# Nanobody design against YecD

The target is the isochorismatase family protein YecD from Microbacterium.

Target sequence: MIPKDPSGVSPDAALLVIDLQRGTAANPFVTPIEDVVAHAGRLATAFRAHGMPVAVATFALGGAPGRSEPEGFGDALPEVGEGPEDLRVTRTAWSAFSGTDLDQQLRARGIHRLVVVGVATSIGVESTLRDAHDRGYELVVVADAVTDLAAETHENSIGRIFPMMAQVVEAAELLTALDIRP

Starting nanobody, numbered sequentially along the chain: QVQLVESGGGLVQTGDSLRLSCAASGRIFDDDGMGWFRQAPGKERELVAAINWSGDTTYYADFAKGRFTISRDNAKNMLYLRMSSLKPEDTAVYYCAALWLDPGFLFYFFVLYWGQGTQVTVSS

A model of the two together, with the target as the first chain:
Amino acid sequence: MIPKDPSGVSPDAALLVIDLQRGTAANPFVTPIEDVVAHAGRLATAFRAHGMPVAVATFALGGAPGRSEPEGFGDALPEVGEGPEDLRVTRTAWSAFSGTDLDQQLRARGIHRLVVVGVATSIGVESTLRDAHDRGYELVVVADAVTDLAAETHENSIGRIFPMMAQVVEAAELLTALDIRP
Amino acid sequence: QVQLVESGGGLVQTGDSLRLSCAASGRIFDDDGMGWFRQAPGKERELVAAINWSGDTTYYADFAKGRFTISRDNAKNMLYLRMSSLKPEDTAVYYCAALWLDPGFLFYFFVLYWGQGTQVTVSS
């Protein structure tokens, strides 16, 4: 069991936002996407206000030649915001690290801890967490800022898989911890 | 751009059958799937059934198995949902959707385009 840290967000932490974009928001997630995005947006605002990096990862539909994405599919949702200092990666695989320079960008900024939010819990979020675990990052998952396409897969990830590699917290705990740090 | 227009909804009685249709205009690629979703008042939108481009692979939610049949006619750009043995809990707005399907994982999808929806009301 990973002990709960009252400052569970350290100065060397970054917020990693997975696939909160127009194309994915249209999907029928088991938790209203609006609730997830609201938590992610508050966390992103708080991280930026404390000089802590926000990394926005988006998914691109890879496909056969001649296939195009719907207009705006990859656009990050406005609630996540657009900080001029935000890190950005786009990939066609499940992990945000796969085929991207995300690890290099994070290491260049001295980041050793990731706070992860986004969709889908058992797919892009979990794949990214497992990859980050193998790369030696300390991990925090915000349970009420992730959701999935099925309750059973979400519950399995949150309750069984993520605790083996991460602290599992709620957004309010992190926001309270950040508010204490002026 | 793809536009999806549903039809065939209405008021029916418990035990009745109903066929929903969805006309697609615009380009559907050979590897795109299609699906039916529904949303009852106060509930989340949920997948009812999905079908791949060739029509040889289908998925059904548990509540739909044995009662609903999804099919498509690619020559006419039509998607269908035949619903039988309807129950009051099937009352919902039904939406047609064009889907990107993950090649290795049929129920992992992104909705590319939504239709406007058609109301189905099943009275007791």

All structures and outcomes described here come from computation, not from measurement.

## Step 1: Position 108

The first mutation is Y to L at position 108, in the binder's CDR3, where the tyrosine rests against target I123 and L149. The predicted effect is neutral, and the starting design remains the current lead. Leucine keeps I123 and exchanges L149 for target W94, so one hydrophobic contact may simply replace another.

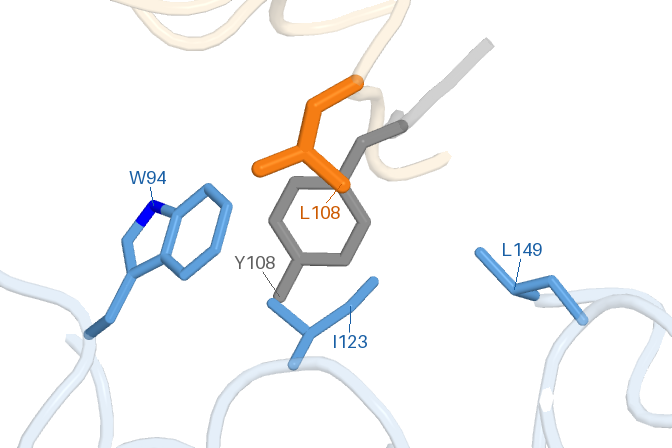
Y to L at position 108 beside target W94, I123 and L149, with the old side chain in gray, the new one in orange and target residues in blue. Only one of the repeated predictions is pictured each time, with dashes for its possible hydrogen bonds; the discussion ignores those that don't recur across predictions.

## Step 2: Position 109

Next comes F to Y at position 109, a CDR3 residue lying against target P28. The predicted effect is positive, and this variant becomes the current lead. Y109 sits against target L149 instead and makes a backbone hydrogen bond to target N27, while binder D31 gains a hydrogen bond to the backbone of target A64. The benefit may come from a resettled loop more than from the added hydroxyl itself.

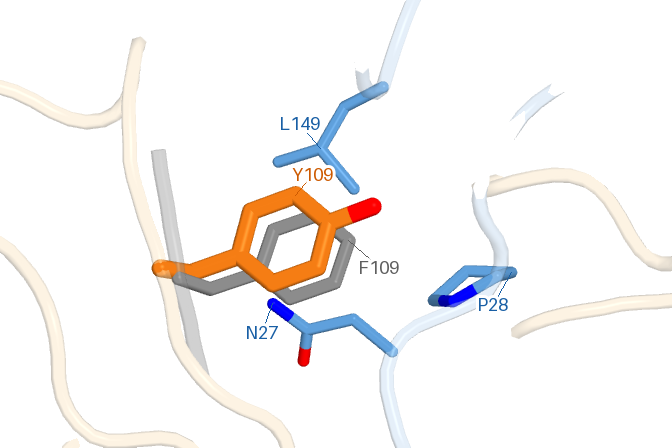
F to Y at position 109, with target N27, P28 and L149.

## Step 3: Position 31

In CDR1, D31 forms a salt bridge with target R67 as well as its bond to A64. Changing D to E at position 31 has a neutral predicted effect and is not kept. The longer acid retains the salt bridge but loses A64, and binder Y108 picks up target W94. Preserving the charge may be enough here.

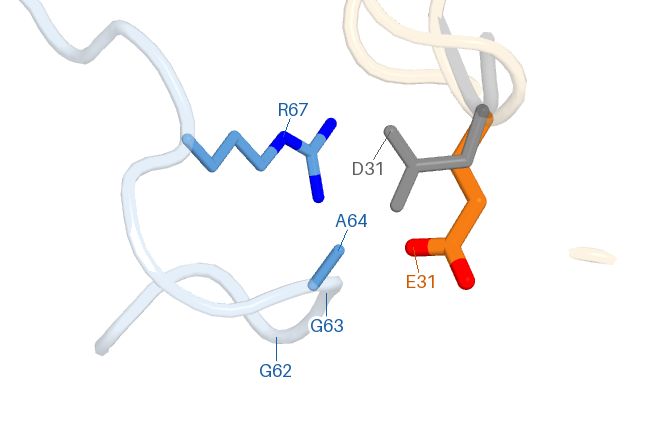
D to E at position 31, near target A64 and R67.

## Step 4: Position 29

The binder's F29, also in CDR1, leans on target G66 and R67. With F to Y at position 29, the prediction is essentially unchanged, and the lead stands. Tyrosine trades those contacts for a hydrogen bond to target S68, apparently an even exchange.

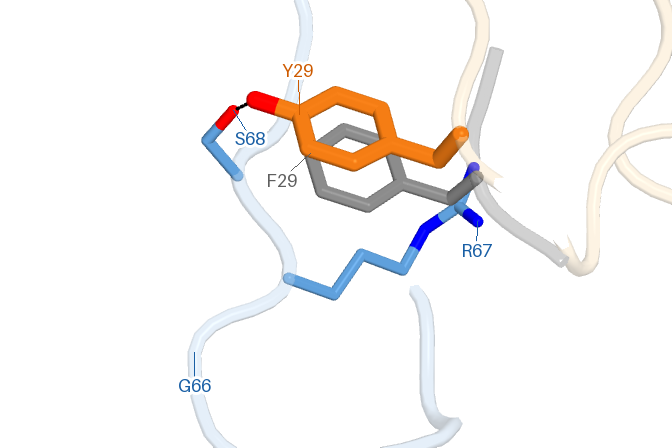
F to Y at position 29, beside target G66, R67 and S68.

## Step 5: Position 112

The mutation L to Q at position 112 alters a CDR3 residue that contacts target P70. The predicted effect is strongly negative, so leucine stays. The variant cannot be placed on the target with confidence. A polar amide is probably a poor partner for the nonpolar proline ring.

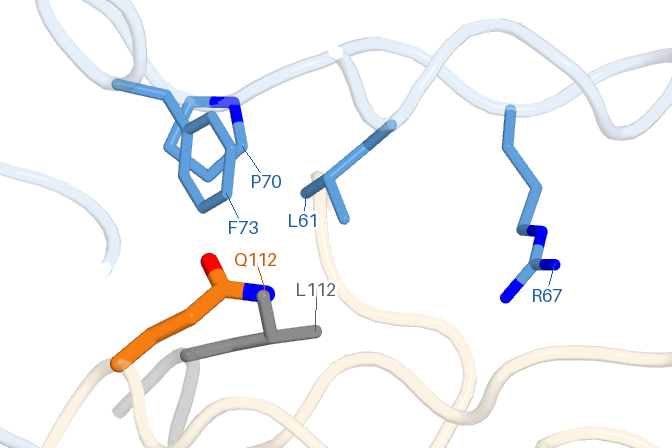
L to Q at position 112, with target L61, R67, P70 and F73.

## Step 6: Position 29

This step makes F to S at position 29, removing the binder ring that lies on target G66 and R67. The predicted effect is neutral, and the lead is unchanged. Serine only grazes R67, so the ring seems dispensable. CDR3 also adjusts: F110 gains target N27 and yields target F73 to L112, Y113 bonds to target S68, and Y109 loses its backbone hydrogen bond.

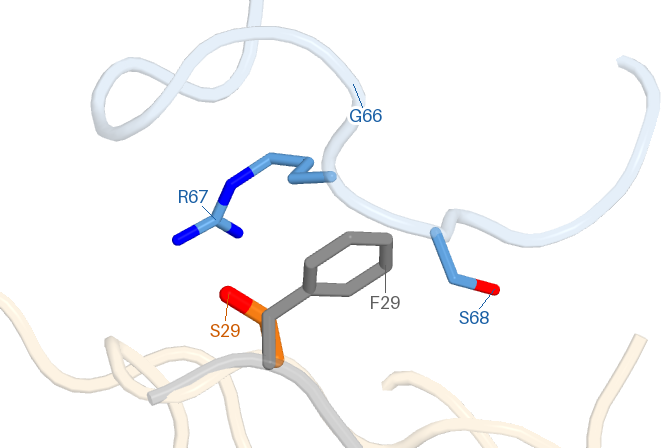
F to S at position 29, beside target G66, R67 and S68.

## Step 7: Position 110

In CDR3, F110 nestles among target T24, F59, L61 and F73. The mutation is F to W at position 110. Its predicted effect is positive, and the variant takes over as the current lead.

Tryptophan keeps T24, in a helix, and F59, in a strand. It leaves L61 and F73 but reaches the target's loop residues N27, F29, V119 and L149. The larger indole probably fills this mostly hydrophobic site more fully. The backbone hydrogen bond from binder Y109 disappears, suggesting that it is not essential.

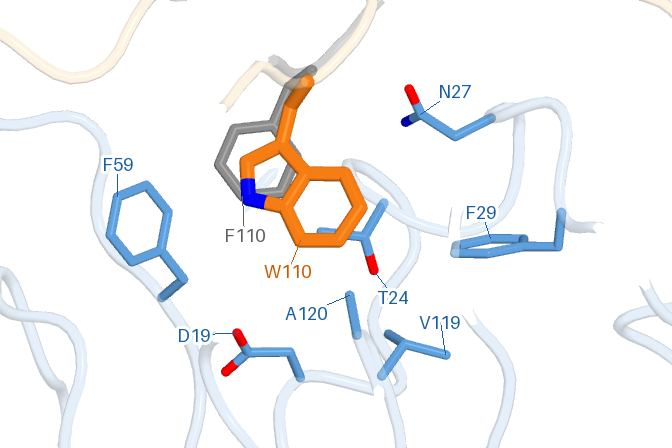
F to W at position 110, among target T24, N27, F29, F59 and V119.

## Step 8: Position 111

The neighboring binder residue, V111, touches target N27 and bonds to it through the backbone. For V to Y at position 111, the predicted effect is strongly negative, and the mutation is dropped. No reliable binding arrangement emerges. Tyrosine has the same backbone groups, but its bulk may prevent them from approaching N27.

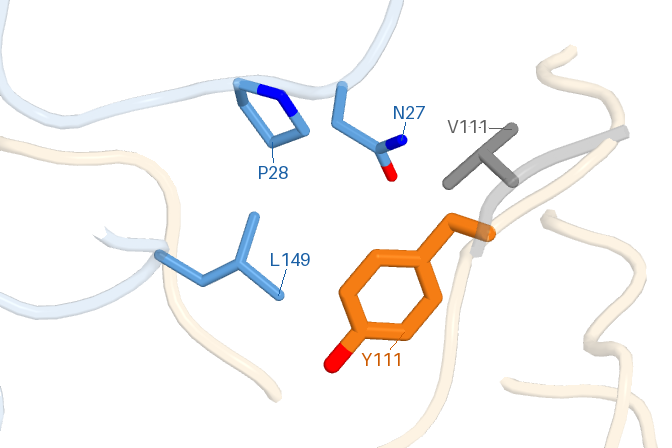
V to Y at position 111, with target N27, P28 and L149.

## Step 9: Position 102

D102, in CDR3, lies against target W94 and hydrogen-bonds to it. Substituting D to L at position 102 has a negative predicted effect, so aspartate is retained. Leucine contacts W94 and target I123 but cannot accept a hydrogen bond with its side chain. The extra nonpolar contact apparently fails to repay that loss.

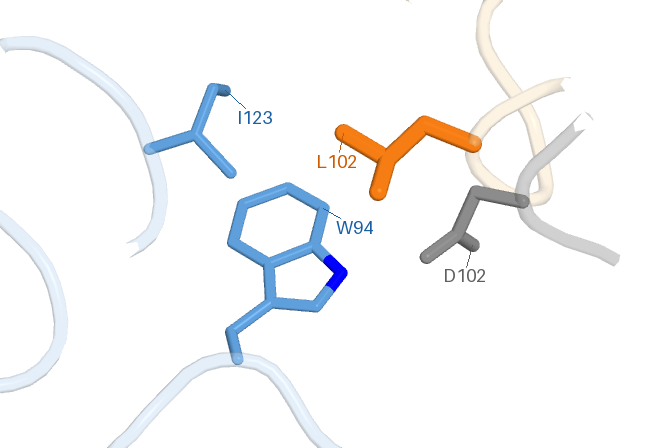
D to L at position 102, beside target W94 and I123.

## Step 10: Position 56

The mutation D to S at position 56 falls in CDR2, at a residue with no consistent target contact. The predicted effect is neutral, and the lead holds. Serine makes no lasting contact either, which probably explains why removing the charge matters so little.

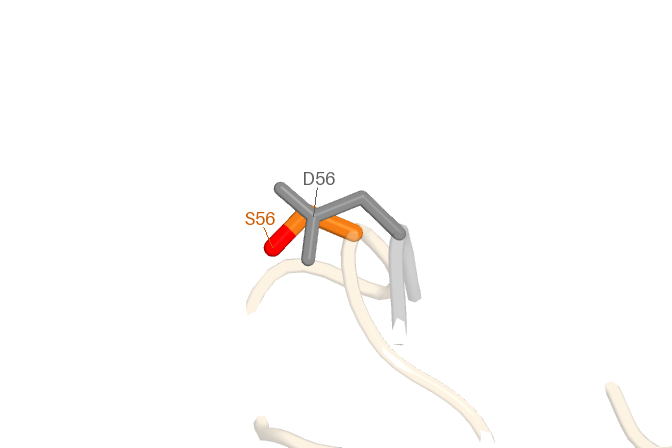
D to S at position 56, with no target residue near enough to show.

## Step 11: Positions 29, 57, 103 and 108

Four mutations enter together: F to S at position 29, T to R at position 57, P to G at position 103 and Y to H at position 108. Of the old residues, only Y108 steadily touches the target in the current lead, at I123. Together they have a positive predicted effect, and all four pass into the new lead.

H108 contacts target W94 as well as I123, and the binder's framework residue Q1 gains a backbone hydrogen bond to target S68. S29, R57 and G103 make no sustained contact. Glycine might let CDR3 relax, but the contacts do not clearly explain the gain, and no single mutation can be credited.

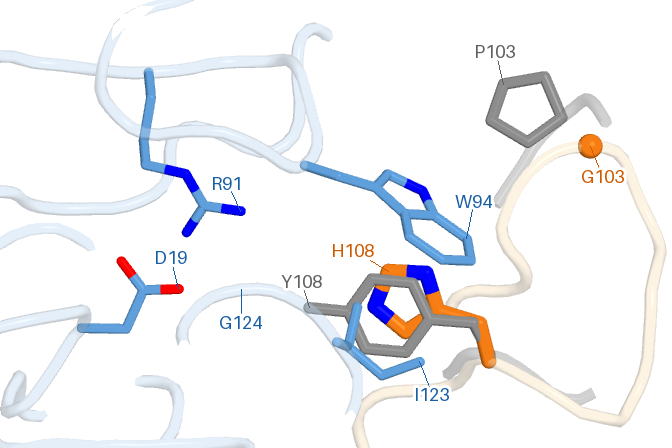
Y to H at position 108 and P to G at position 103, with target R91, W94 and I123.

## Step 12: Positions 27, 108, 112 and 113

This step combines R to I at position 27, H to Y at position 108, L to F at position 112 and Y to S at position 113. Binder R27, in CDR1, brushes target S68, and H108 touches W94 and I123. L112 now contacts target L61, P70 and F73. Y113, in CDR3, lies along target S68, E69 and P70, hydrogen-bonding to S68 and the E69 backbone.

The predicted effect is strongly negative, and none is kept. Y108 and F112 preserve their predecessors' contacts, and I27 skims target G66, but S113 has no steady partner. Binder Q1 loses its bond, while W100 gains one to the backbone of target L61. Losing the Y113 ring is a plausible cause, although the combination cannot prove it.

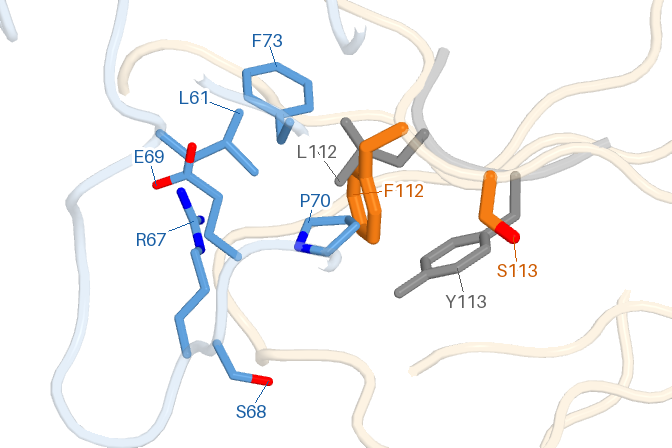
L to F at position 112 and Y to S at position 113, with target L61, S68, E69, P70 and F73.

## Step 13: Position 102

D to L at position 102 is now tested in the current lead, where the aspartate still hydrogen-bonds to target W94. The predicted effect is negative, and D102 stays. Leucine touches only target I123; binder H108 also loses W94, and binder W114 loses target P28. The same result in two backgrounds supports a role for the polar contact.

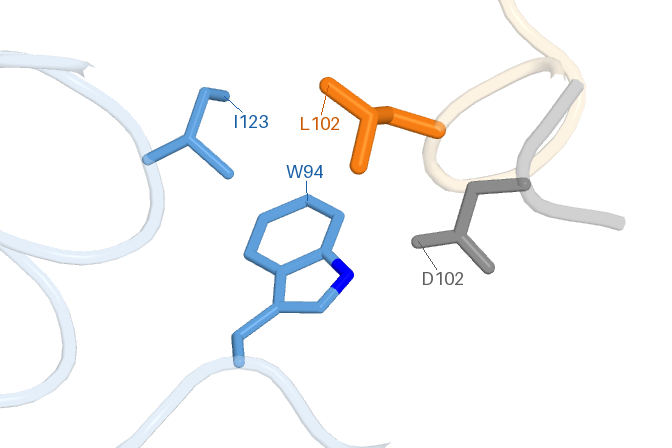
D to L at position 102, shown with target W94 and I123.

## Step 14: Positions 27, 102, 109 and 112

The mutations are R to Y at position 27, D to E at position 102, Y to Q at position 109 and L to Y at position 112. Beforehand, R27 grazes target S68, D102 bonds to W94, Y109 rests on L149, and L112 meets L61, P70 and F73. For the set, the predicted effect is negative, leaving the lead in place.

E102 touches W94 without the hydrogen bond, Q109 only skims target N27 and L149, and Y112 retains just L61. Binder H108, V111 and Y113 also lose interactions. New contacts, including binder Y27 against target G66 and R67, apparently cannot offset the loosening of CDR3, though the blame cannot be divided.

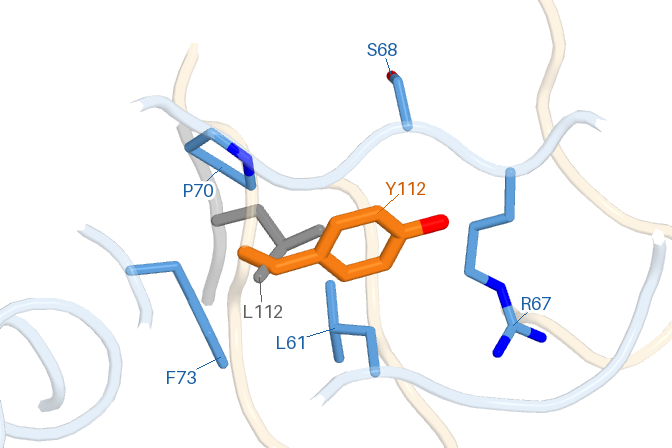
L to Y at position 112, with target L61, P70 and F73.

## Step 15: Positions 28, 109, 111 and 112

Here the changes are I to N at position 28, Y to V at position 109, V to Y at position 111 and L to D at position 112. I28, in CDR1, has no regular partner. Y109 contacts target L149, V111 bonds to N27, and L112 lies on L61, P70 and F73.

A strongly negative predicted effect rules the set out, and the modelled complex has no dependable arrangement. Tyrosine at 111 was already damaging alone in step 8, and a charge at 112 may add to the problem.

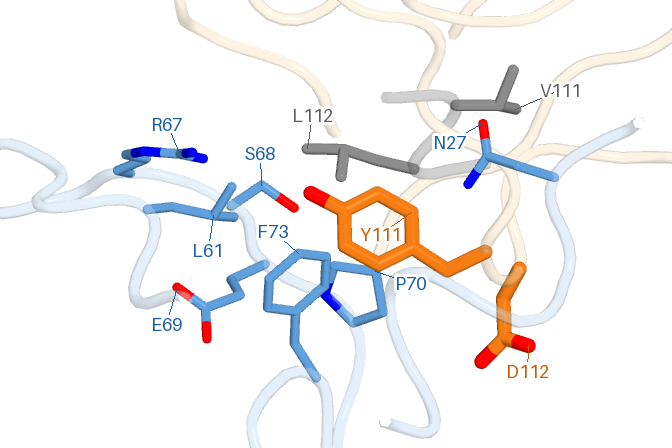
L to D at position 112 and V to Y at position 111, overlaid on the lead's pose beside target N27, L61, P70 and F73.

## Step 16: Position 112

L to D at position 112 is now made alone, replacing the leucine that meets target L61, P70 and F73. The predicted effect is strongly negative, and the lead is kept. The binder's placement becomes uncertain. Together with glutamine in step 5, this suggests that the patch disfavors polar side chains, which would shed water without finding hydrogen-bond partners.

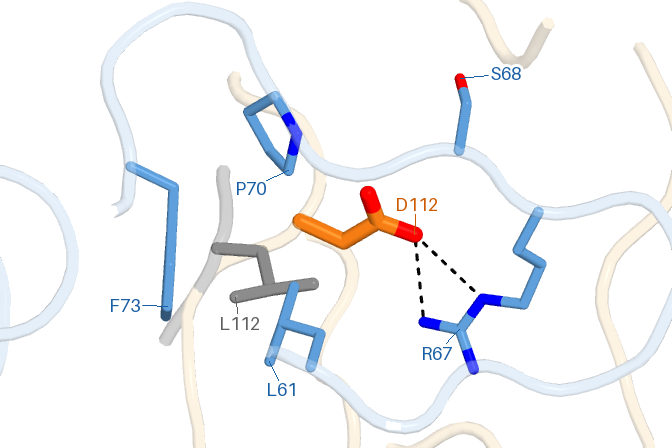
L to D at position 112, near target L61, P70 and F73.

## Step 17: Position 113

The mutation Y to F at position 113 removes the hydroxyl from a residue that lies along target S68, E69 and P70 and bonds to S68 and E69. The predicted effect is neutral, so tyrosine remains. Phenylalanine keeps the packing without the hydrogen bonds, suggesting that the ring matters most. Other shifts may compensate: binder R27 replaces Q1 in bonding to S68, D31 bonds to target A64, and W110 reaches target F73.

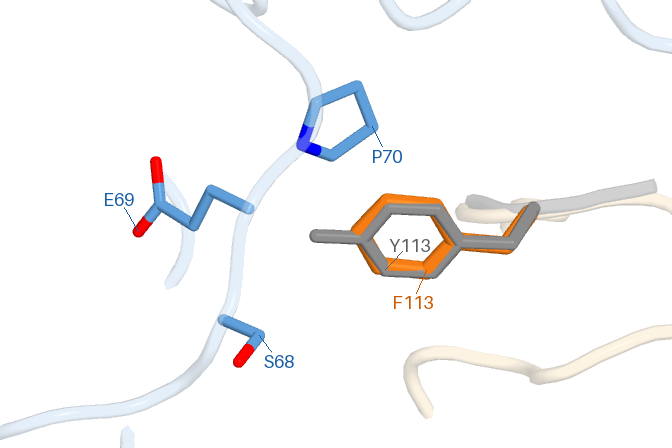
Y to F at position 113, along target S68, E69 and P70.

## Step 18: Position 108

H to Y at position 108 restores the original residue where histidine touches target W94 and I123. The predicted effect is neutral, and the lead keeps H108. Tyrosine makes the same contacts, and binder R27 gains a hydrogen bond to the backbone of target G66. Histidine alone therefore seems unlikely to explain the gain in step 11.

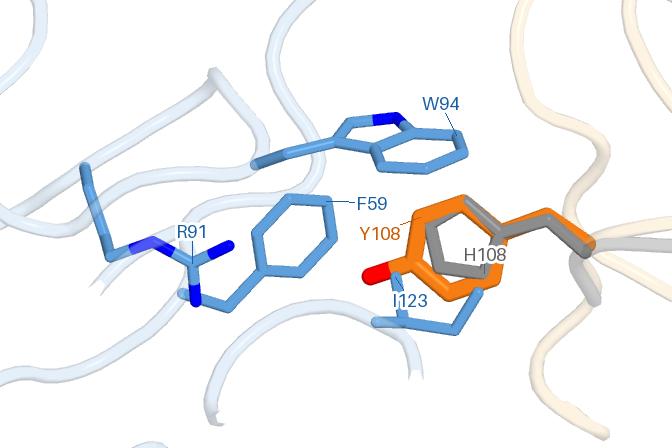
H to Y at position 108, with target F59, R91, W94 and I123.

## The resulting design

The best design is the lead from step 11, carrying S29, R57, G103, H108, Y109 and W110. It is predicted to be far better than the start, with moderate confidence in the modelled interface.

Final sequence: QVQLVESGGGLVQTGDSLRLSCAASGRISDDDGMGWFRQAPGKERELVAAINWSGDRTYYADFAKGRFTISRDNAKNMLYLRMSSLKPEDTAVYYCAALWLDGGFLFHYWVLYWGQGTQVTVSS

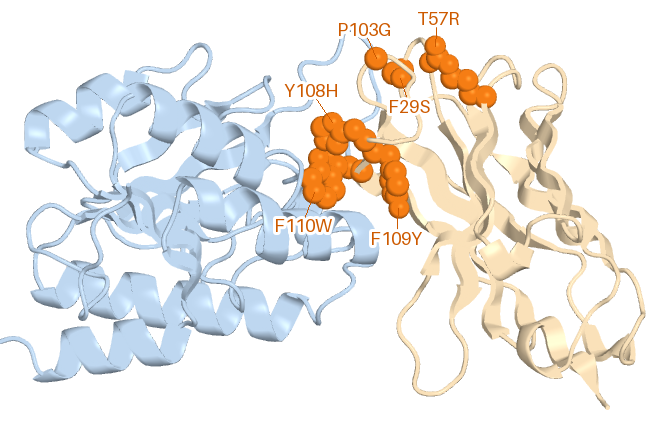
The whole final complex, with the target in pale blue, the binder in pale orange and side chains that differ from the start as orange spheres.

## What the predictions favor

The modelled interface rests mainly on CDR3. The predictions favor tryptophan at binder position 110, against target T24, N27, F29, F59 and L149, and tyrosine at 109, against L149. They favor compact valine at 111, with its backbone bonded to N27, and nonpolar leucine at 112, on L61, P70 and F73. Aspartate at 102 supplies a hydrogen bond to target W94, and either tyrosine or phenylalanine at 113 covers target S68 to P70.

Binder W100 contacts target F59 and L61, while framework F37 and W114 meet target P28, but none was varied. Binder positions 29, 31, 56 and 108 tolerate the substitutions tried singly.

The predictions argue against polar or charged residues at 112, a bulky ring at 111 and a hydrophobic replacement at 102. Less certainly, because it was tested only in combination, they also disfavor a small side chain at 113.